# Mutating a minibinder against a tRNA-binding domain

The target is the tRNA-binding domain of the phenylalanine–tRNA ligase beta subunit from Bifidobacterium longum. All structures and effects here are predicted; no measured binding data are involved.

Target sequence: SQVTGPIVVGYVVDATPEPQKNGKTINWCHVDCGDEWNETDEDGNKVPRGIICGAPNMKAGEKVVVTLPGAVLPGDFKIEPRKTYGHISNGMCASERELGLGDNHNGIILLRQYGFSEAEYE

Starting binder: MSVEEELEEFLRLAERDARTPEGRRRVRREFLRFLARNGNKNSTAVRNALQIAVRAFREARRR

Structure prediction before any mutation:
């Protein structure tokens, strides 16, 4: 199947750990995806997207790959907003496996980890 | 270099490098570099680059 829809780079502005009753800890994150892809608040201002992320390597200050509602990933996996863990998650931070780029699903992609020059993160 | 020129270079690298496991790891890394540089600037180009990279990995699994 074809990969479609919006997939962008996001900057993790903050990530708040929220322990769950099932023993897992997830992060409630706000991810800046740029004005075109950010959320719009009640005053019309562009604000970072709220995203739930369960990956153990999620960290504020990192750049991540964000799959946005409307995206279709390999395996016909459609990205939609999800009400989960007491929040509405308006996107997904992706792993290599979820993007179809290998079998690694030990965490999400953090762009810094791939040996790029620092200038490439600006 | 324009986003279009970067995409064309990425396509050539992906076609060349997809033939070995080591080359496919380079294709992934170069896709992520492309995304780091362009990911908020041209979503169509990013989608095209991802499709190229995904195809390289998918076709290798068929072997």
């Amino acid at each position: 199947s074809q990969v479609t829809g919006p997939i962008v780079v996001g900057y993790v502005v903050d990530a708040t750990p929220e322990p769950q009753k099932n023993g897992k800890t997830i992060n409630w994150c706000h991810v800046d995806c740029g004005d075109e892809w950010n959320e719009t608040d009640e005053d019309g201002n562009k604000v970072p997207r709220g995203i739930i992320c369960g990956a153990p390597n999620m960290k504020a200050g990192e750049k991540v790959v964000v799959t946005l509602p409307g995206a279709v990933l390999p395996g016909d996996f459609k990205i939609e907003p999800r009400k989960t863990y007491g929040h509405i998650s308006n996107g997904m931070c992706a792993s290599e496996r979820e993007l179809g780029l290998g079998d690694n699903h030990n965490g999400i992609i953090l762009l810094r980890q791939y040996g790029f020059s620092e200038a490439e993160y600006e | 270099m324009s986003v279009e020129e970067e995409l064309e270079e990425f396509l050539r690298l992906a076609e060349r490098d997809a033939r070995t496991p080591e080359g496919r790891r380079r294709v992934r890394r170069e896709f992520l570099r492309f995304l780091a540089r362009n990911g908020n600037k041209n979503s169509t180009a990013v989608r095209n680059a991802l499709q190229i990279a995904v195809r390289a990995f998918r076709e290798a699994r068929r072997r």

The 63-residue binder sits against the target through helices 2 and 3. On helix 2, F31, L32, L35 and A36 meet a hydrophobic surface including target V9, L101, L111 and F116. R28 forms a salt bridge with target E96, while R33 and R37 pair with target E120. On helix 3, R47 and Q51 lie along the target's N-terminal loop, and L50, V54 and F57 cover target V3, P74, L99 and L101. Below, residues belong to the binder unless assigned to the target.

## F31→M/L50→N

Q: Does F31→M/L50→N give the target a stronger predicted partner than the starting design?

A: No, a far weaker one, with no reliable pose. F31 rests on target L101, and L50 on target V3, L99 and L101. Losing an aromatic ring while bringing a polar amide to this greasy patch probably undermines the packing.

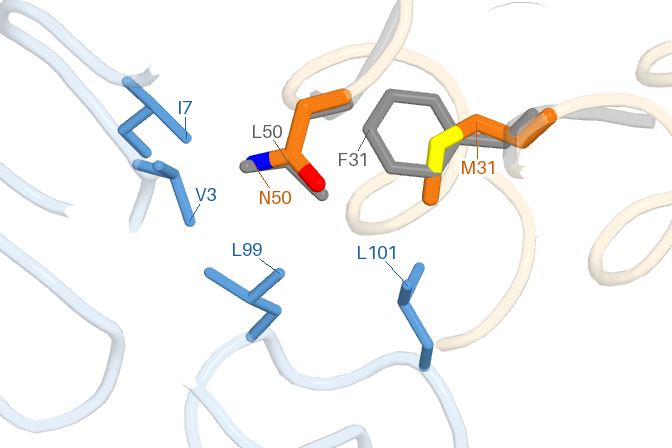
F31→M/L50→N near target V3, L99 and L101, with old side chains gray, new ones orange and target residues blue. Throughout, dashed lines are the polar contacts of just the one model drawn; the discussion ignores those that don't recur across predictions.

## L35→F/Q51→L

Q: Claim: L35→F/Q51→L is predicted to bind better than the best design so far. Agree or disagree?

A: Disagree; it is expected to bind much worse. F35 keeps leucine's contacts with target V9 and V65 and adds I7 and V8, while L51 loses glutamine's hydrogen bond to the target V3 backbone. The ring may crowd the strands, or the missing bond may matter.

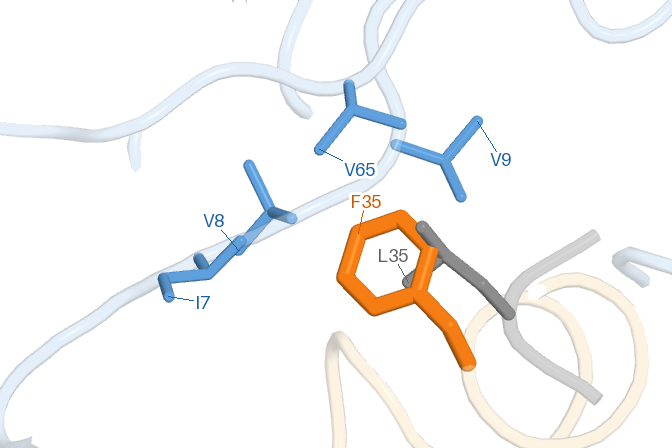
L35→F beside target I7, V8, V9 and V65.

## R28→L/Q51→D

Q: Does R28→L/Q51→D weaken predicted binding?

A: No, it is about equivalent, and the starting design stays. L28 gives up the salt bridge to target E96 and the hydrogen bond to the target L101 backbone, but touches both residues and target Y114. D51 only grazes the target's N-terminus. Hydrophobic packing may offset the lost polar bonds.

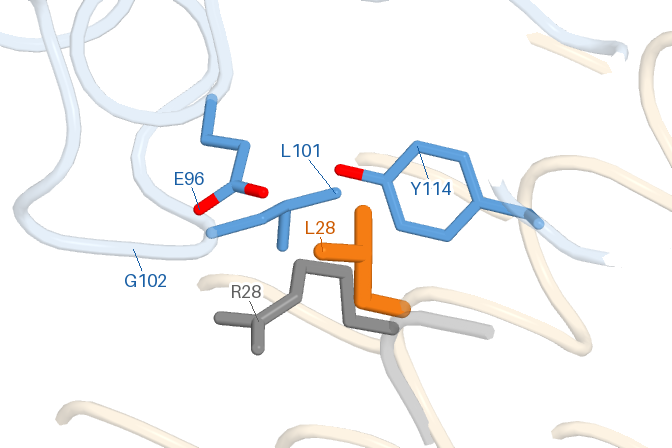
R28→L among target E96, L101, G102 and Y114.

## A53→N/R58→E

Q: Does A53→N/R58→E compromise modelled recognition of the target?

A: Yes, severely. Both helix 3 positions start with only glancing contact. N53 now presses on target L101, and E58 hydrogen-bonds to target S1, but R28 loses its hold on target L101. An amide against that leucine may cost more than the new bonds return.

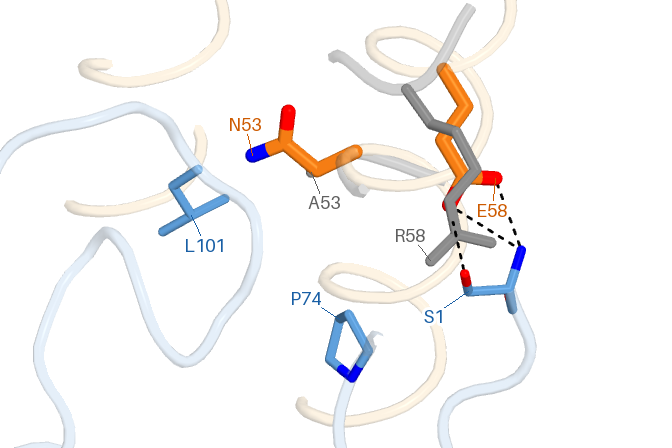
A53→N/R58→E near target S1, P74 and L101.

## A36→V/L50→A

Q: Is A36→V/L50→A likely to make the binder stickier?

A: No, it is predicted to be less sticky. V36 loses alanine's fit against target F116 and only brushes its surroundings. A50 keeps target V3 but no longer reaches target L99 or L101, plausibly leaving a hollow.

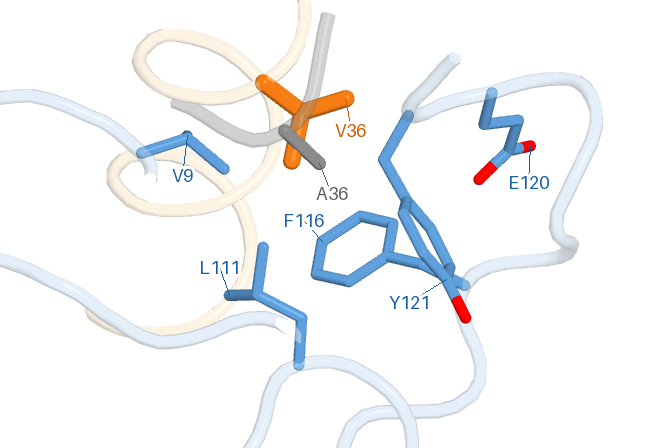
A36→V near target V9, L111, F116 and E120.

## L32→Q/L50→M

Q: Should L32→Q/L50→M bind worse than the best design so far?

A: Yes, it is predicted to bind far worse, and no dependable pose emerges. L32 normally nestles among target I109, L111, Y114 and F116. Glutamine probably suits that hydrophobic pocket poorly, though the change at 50 may contribute.

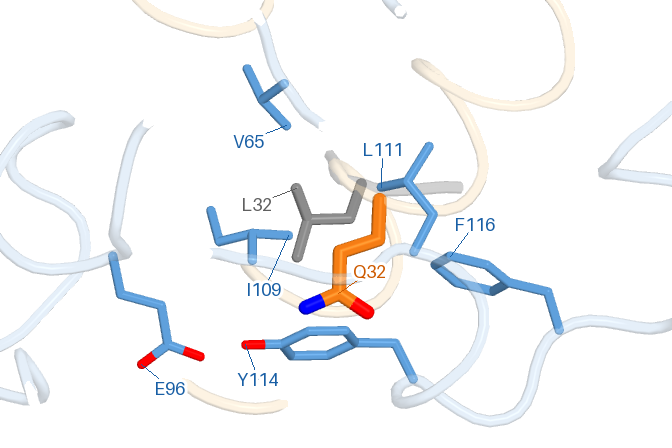
L32→Q, laid onto the earlier pose, near target I109, L111, Y114 and F116.

## L50→M/F57→W

Q: Would L50→M/F57→W give the target a stronger partner?

A: No, a much weaker one is predicted. M50 keeps target V3 and L99 but trades target L101 for I7. W57 stays on target L101 and adds G102. Both remain hydrophobic, so shape may be the problem.

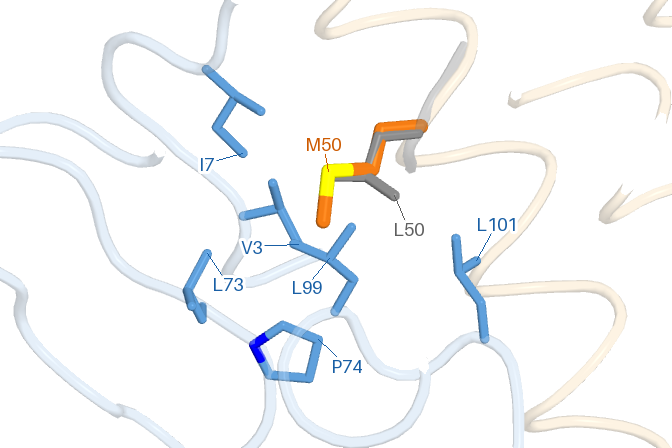
L50→M among target V3, I7, L99 and L101.

## L32→V/Q51→T

Q: Claim: L32→V/Q51→T improves on the best design so far. Agree or disagree?

A: Disagree; predicted binding is worse. The shorter V32 retains target L111 and Y114 but loses I109 and F116. T51 scarcely reaches target V3 and drops the backbone hydrogen bond. Both β-branched residues may also destabilize their helices.

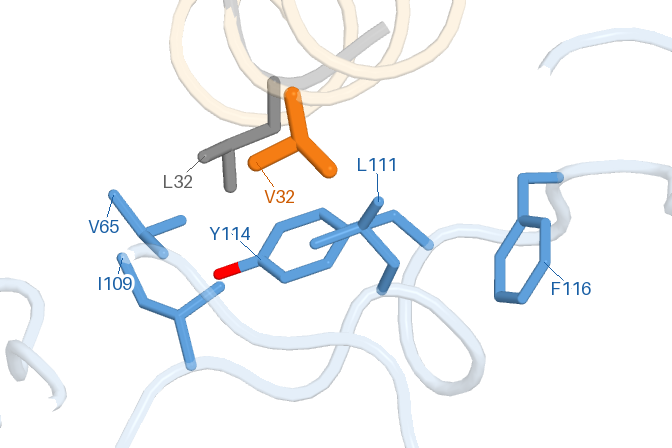
L32→V near target I109, L111, Y114 and F116.

## R37→Q/R58→L

Q: Does R37→Q/R58→L make this a weaker binder?

A: Yes, far weaker in the prediction. Q37 loses the salt bridge to target E120, and L58 settles on target S1, which arginine only skims. The pose shifts, parting R33 from target E120 and L35 from target V65. That wider rearrangement may explain the loss.

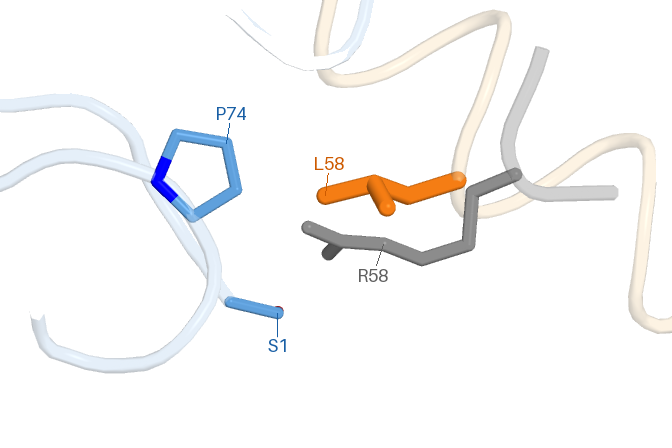
R58→L near target S1 and P74.

## F31→V/L50→A

Q: Does F31→V/L50→A compromise recognition?

A: Yes, predicted recognition suffers greatly, with no convincing pose. Both side chains shrink where they had covered target L101. A50 kept a pose alongside V36, suggesting that F31 is important support.

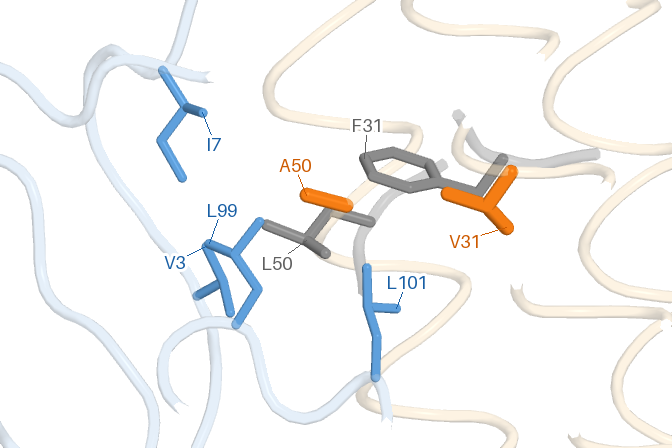
F31→V/L50→A near target V3, I7, L99 and L101.

## R28→K/N40→Q

Q: Is R28→K/N40→Q likely to make the binder stickier?

A: Yes, it is predicted to be stickier and becomes the best design so far. K28 preserves the salt bridge to target E96 but releases target L101. Q40 still touches target V9, without asparagine's hydrogen bonds to the target V9 and C33 backbones. Meanwhile, G39 gains a backbone-to-backbone bond with target V9, and V46 meets target I7. The binder may seat better along these strands, though neither mutation can be credited alone.

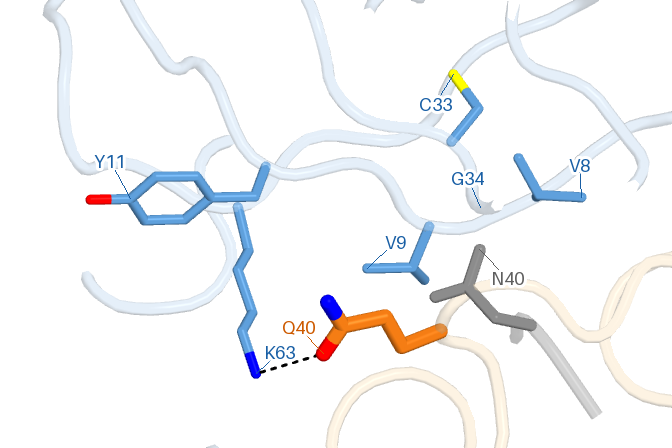
N40→Q near target V8, V9, C33 and G34.

## L32→F/L35→F

Q: Should L32→F/L35→F bind worse than the best design so far, now carrying K28 and Q40?

A: Yes, worse binding is predicted. F32 keeps leucine's partners and adds target V65, L99 and L101. F35 spreads from target V9 to I7, V8, V65 and L111, while V46 loses target I7. Two rings may overfill the site despite touching more of it.

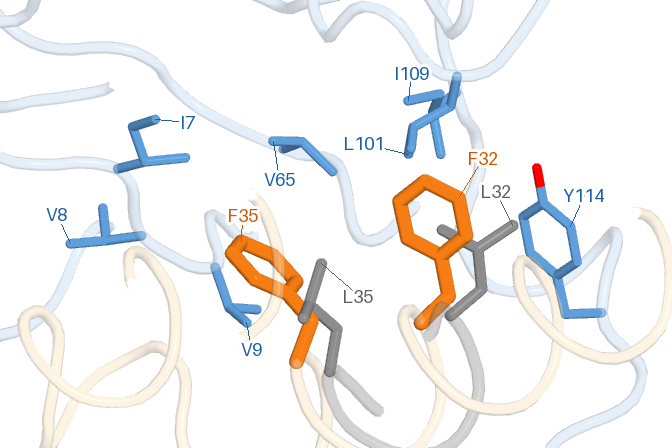
L32→F/L35→F among target I7, V9, V65, L101, I109 and Y114.

## R37→K/R47→A

Q: Does R37→K/R47→A give the target a stronger partner?

A: Yes, a stronger one is predicted, and both mutations are carried forward with K28 and Q40. K37 makes no lasting contact, so that salt bridge to target E120 is dispensable here. A47 touches target T4 as arginine did. K28 gains target L101 and Y114, and Q40 bonds to the target V9 backbone. Trimming long side chains may let the helices settle.

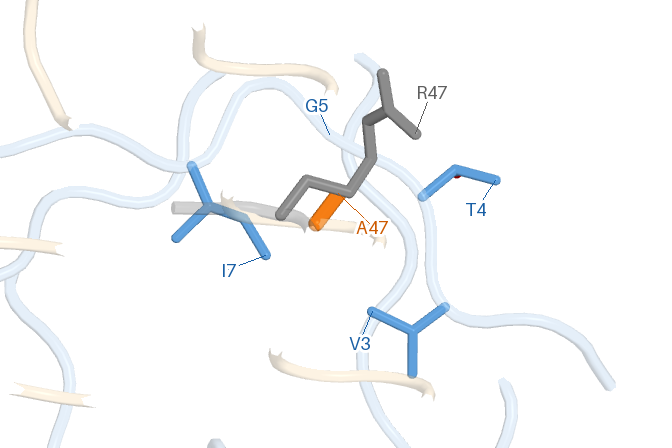
R47→A beside target V3, T4, G5 and I7.

## Q51→R/V54→P

Q: Claim: Q51→R/V54→P is a better binder than the best design so far. Agree or disagree?

A: Disagree; it is predicted to be far worse and has no trustworthy pose. Q51 had bonded to the target V3 backbone, and V54 had rested on target P74 and G100. Proline lacks a backbone NH and probably disrupts helix 3, although arginine may also interfere.

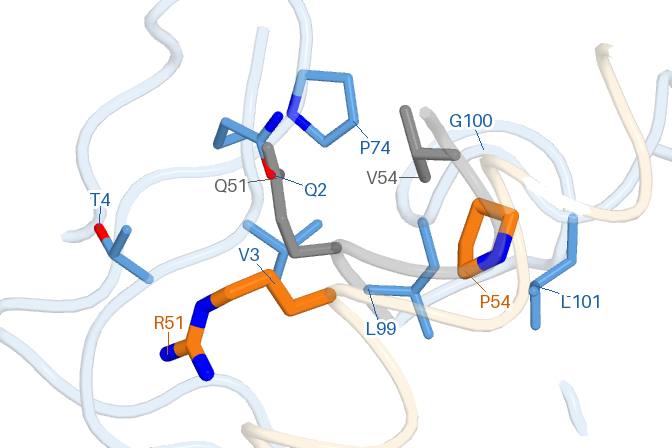
Q51→R/V54→P near target Q2, V3, P74 and G100.

## L32→Y/F57→Y

Q: Does L32→Y/F57→Y weaken predicted binding?

A: Yes, greatly. Y32 keeps the pocket contacts, reaches target L101 and hydrogen-bonds to target E96. Y57 stays on target L101. However, K28, L35 and Q40 each lose packing, suggesting that the added bulk disturbs helix 2.

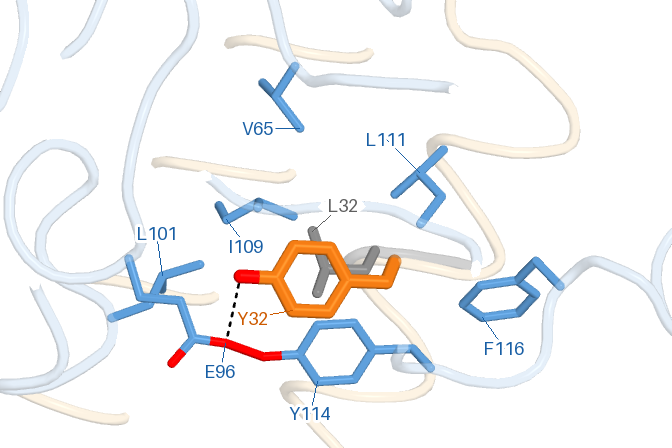
L32→Y among target E96, I109, L111, Y114 and F116.

## G39→Y/A47→F

Q: Does G39→Y/A47→F compromise modelled recognition?

A: Yes, badly. Y39 lies against target V8, V9 and W37 but loses glycine's backbone bond to target V9. F47 extends from target T4 across V3 to I7. Q40 also lets go of target V9, so the rings may prevent a close backbone approach.

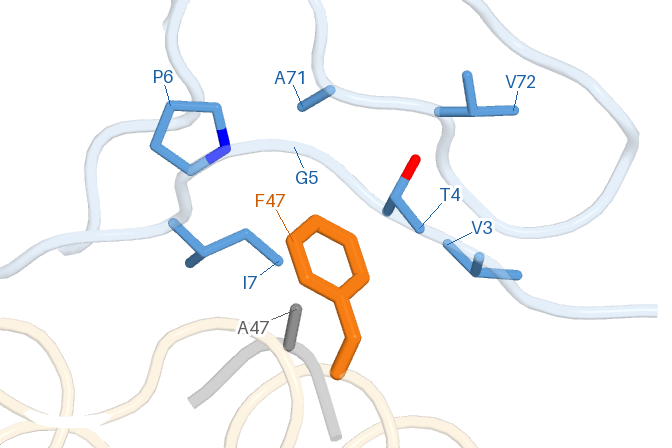
A47→F along target V3, T4, G5, P6 and I7.

## Q40→Y/Q51→Y

Q: Is Q40→Y/Q51→Y likely to make the binder stickier?

A: No, predicted binding is about unchanged, and the candidate is not kept. Y40 still touches target V9, and Y51 target Q2 and V3, but the glutamines' hydrogen bonds to the target backbone disappear. Those bonds appear replaceable, perhaps by aromatic packing.

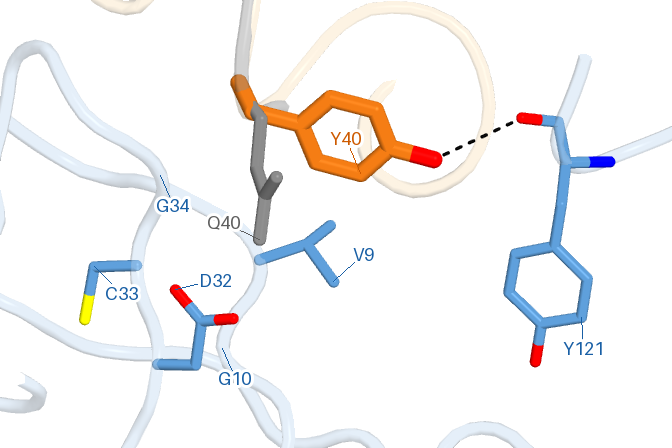
Q40→Y near target V9, D32 and C33.

## K28→H/F31→Q

Q: Should K28→H/F31→Q bind worse than the best design so far?

A: Yes, far worse by prediction, with no well-defined pose. Histidine is poorly suited to replace lysine's salt bridge with target E96, and glutamine puts polarity beside target L101. Since an earlier candidate tolerated uncharged L28, losing F31 is the likelier cause.

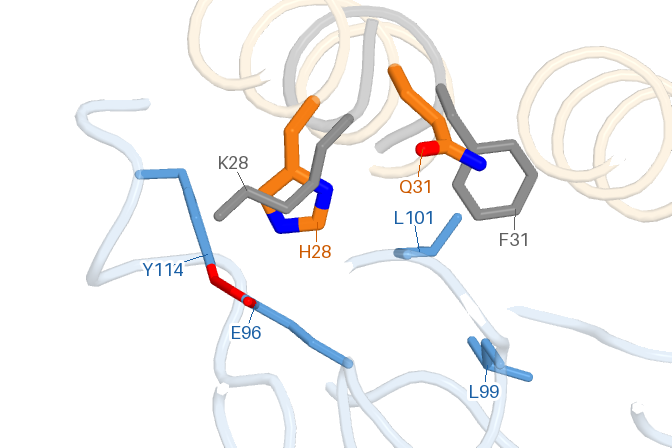
K28→H/F31→Q near target E96, L99, L101 and Y114.

## L32→R/L35→Y

Q: Would L32→R/L35→Y give the target a stronger partner?

A: No, a far weaker one is predicted, in a different pose. R32 keeps target Y114 and F116 but loses I109 and L111. Y35 holds only target L111, leaving target V9 and V65. The hydrophobic surface probably cannot accommodate the added charge and bulk.

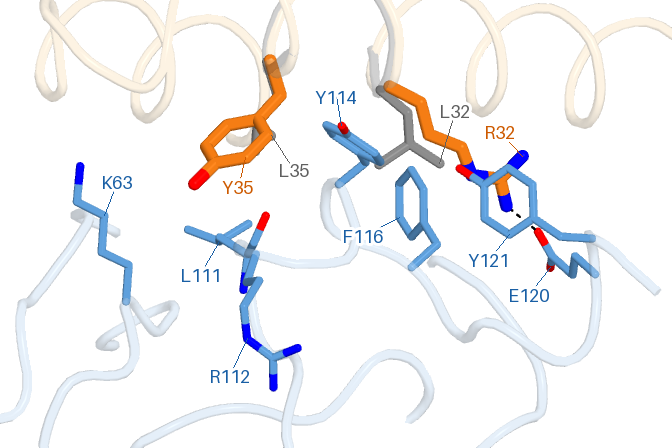
L32→R/L35→Y, with the old binder laid onto the new pose, near target L111, Y114 and F116.

## What this target wants

The best design overall carries R28→K/R37→K/N40→Q/R47→A. It is predicted to bind better than the start, with a confidently modelled interface.

Final binder: MSVEEELEEFLRLAERDARTPEGRRRVKREFLRFLAKNGQKNSTAVANALQIAVRAFREARRR

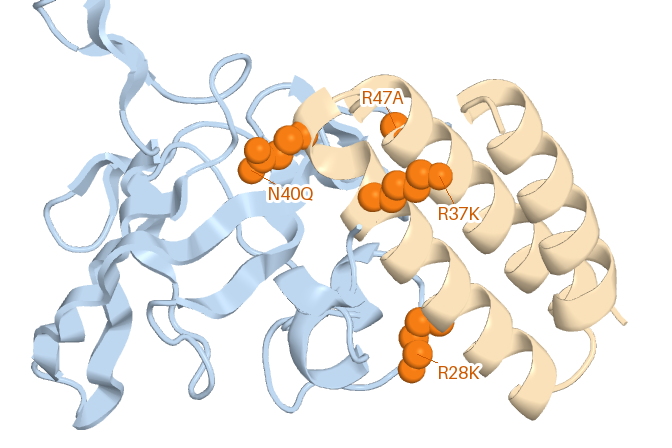
The final complex, with the target pale blue, the binder pale orange and side chains that differ from the start as orange spheres.

Because mutations come in pairs, preferences at single positions are inferences. The predictions favor a closely fitted hydrophobic core: L32 among target I109, L111, Y114 and F116; L35 on target V9 and V65; and F31, L50 and F57 around target L101. Every candidate changing these positions fares worse, and all those replacing F31 lose a reliable pose.

Around that core, they favor small residues at 36, 39 and 47, with G39 bonding to the target V9 backbone, and valine at 54. Lysine suits position 28 beside target E96, while position 37 needs no salt bridge. Glutamine serves at 40 and 51, although tyrosines together do about as well.

The predictions argue against polar groups, cavities or larger rings in the core, proline in helix 3, and bulk where the backbones meet. Extra contacts alone do not signal stronger predicted binding.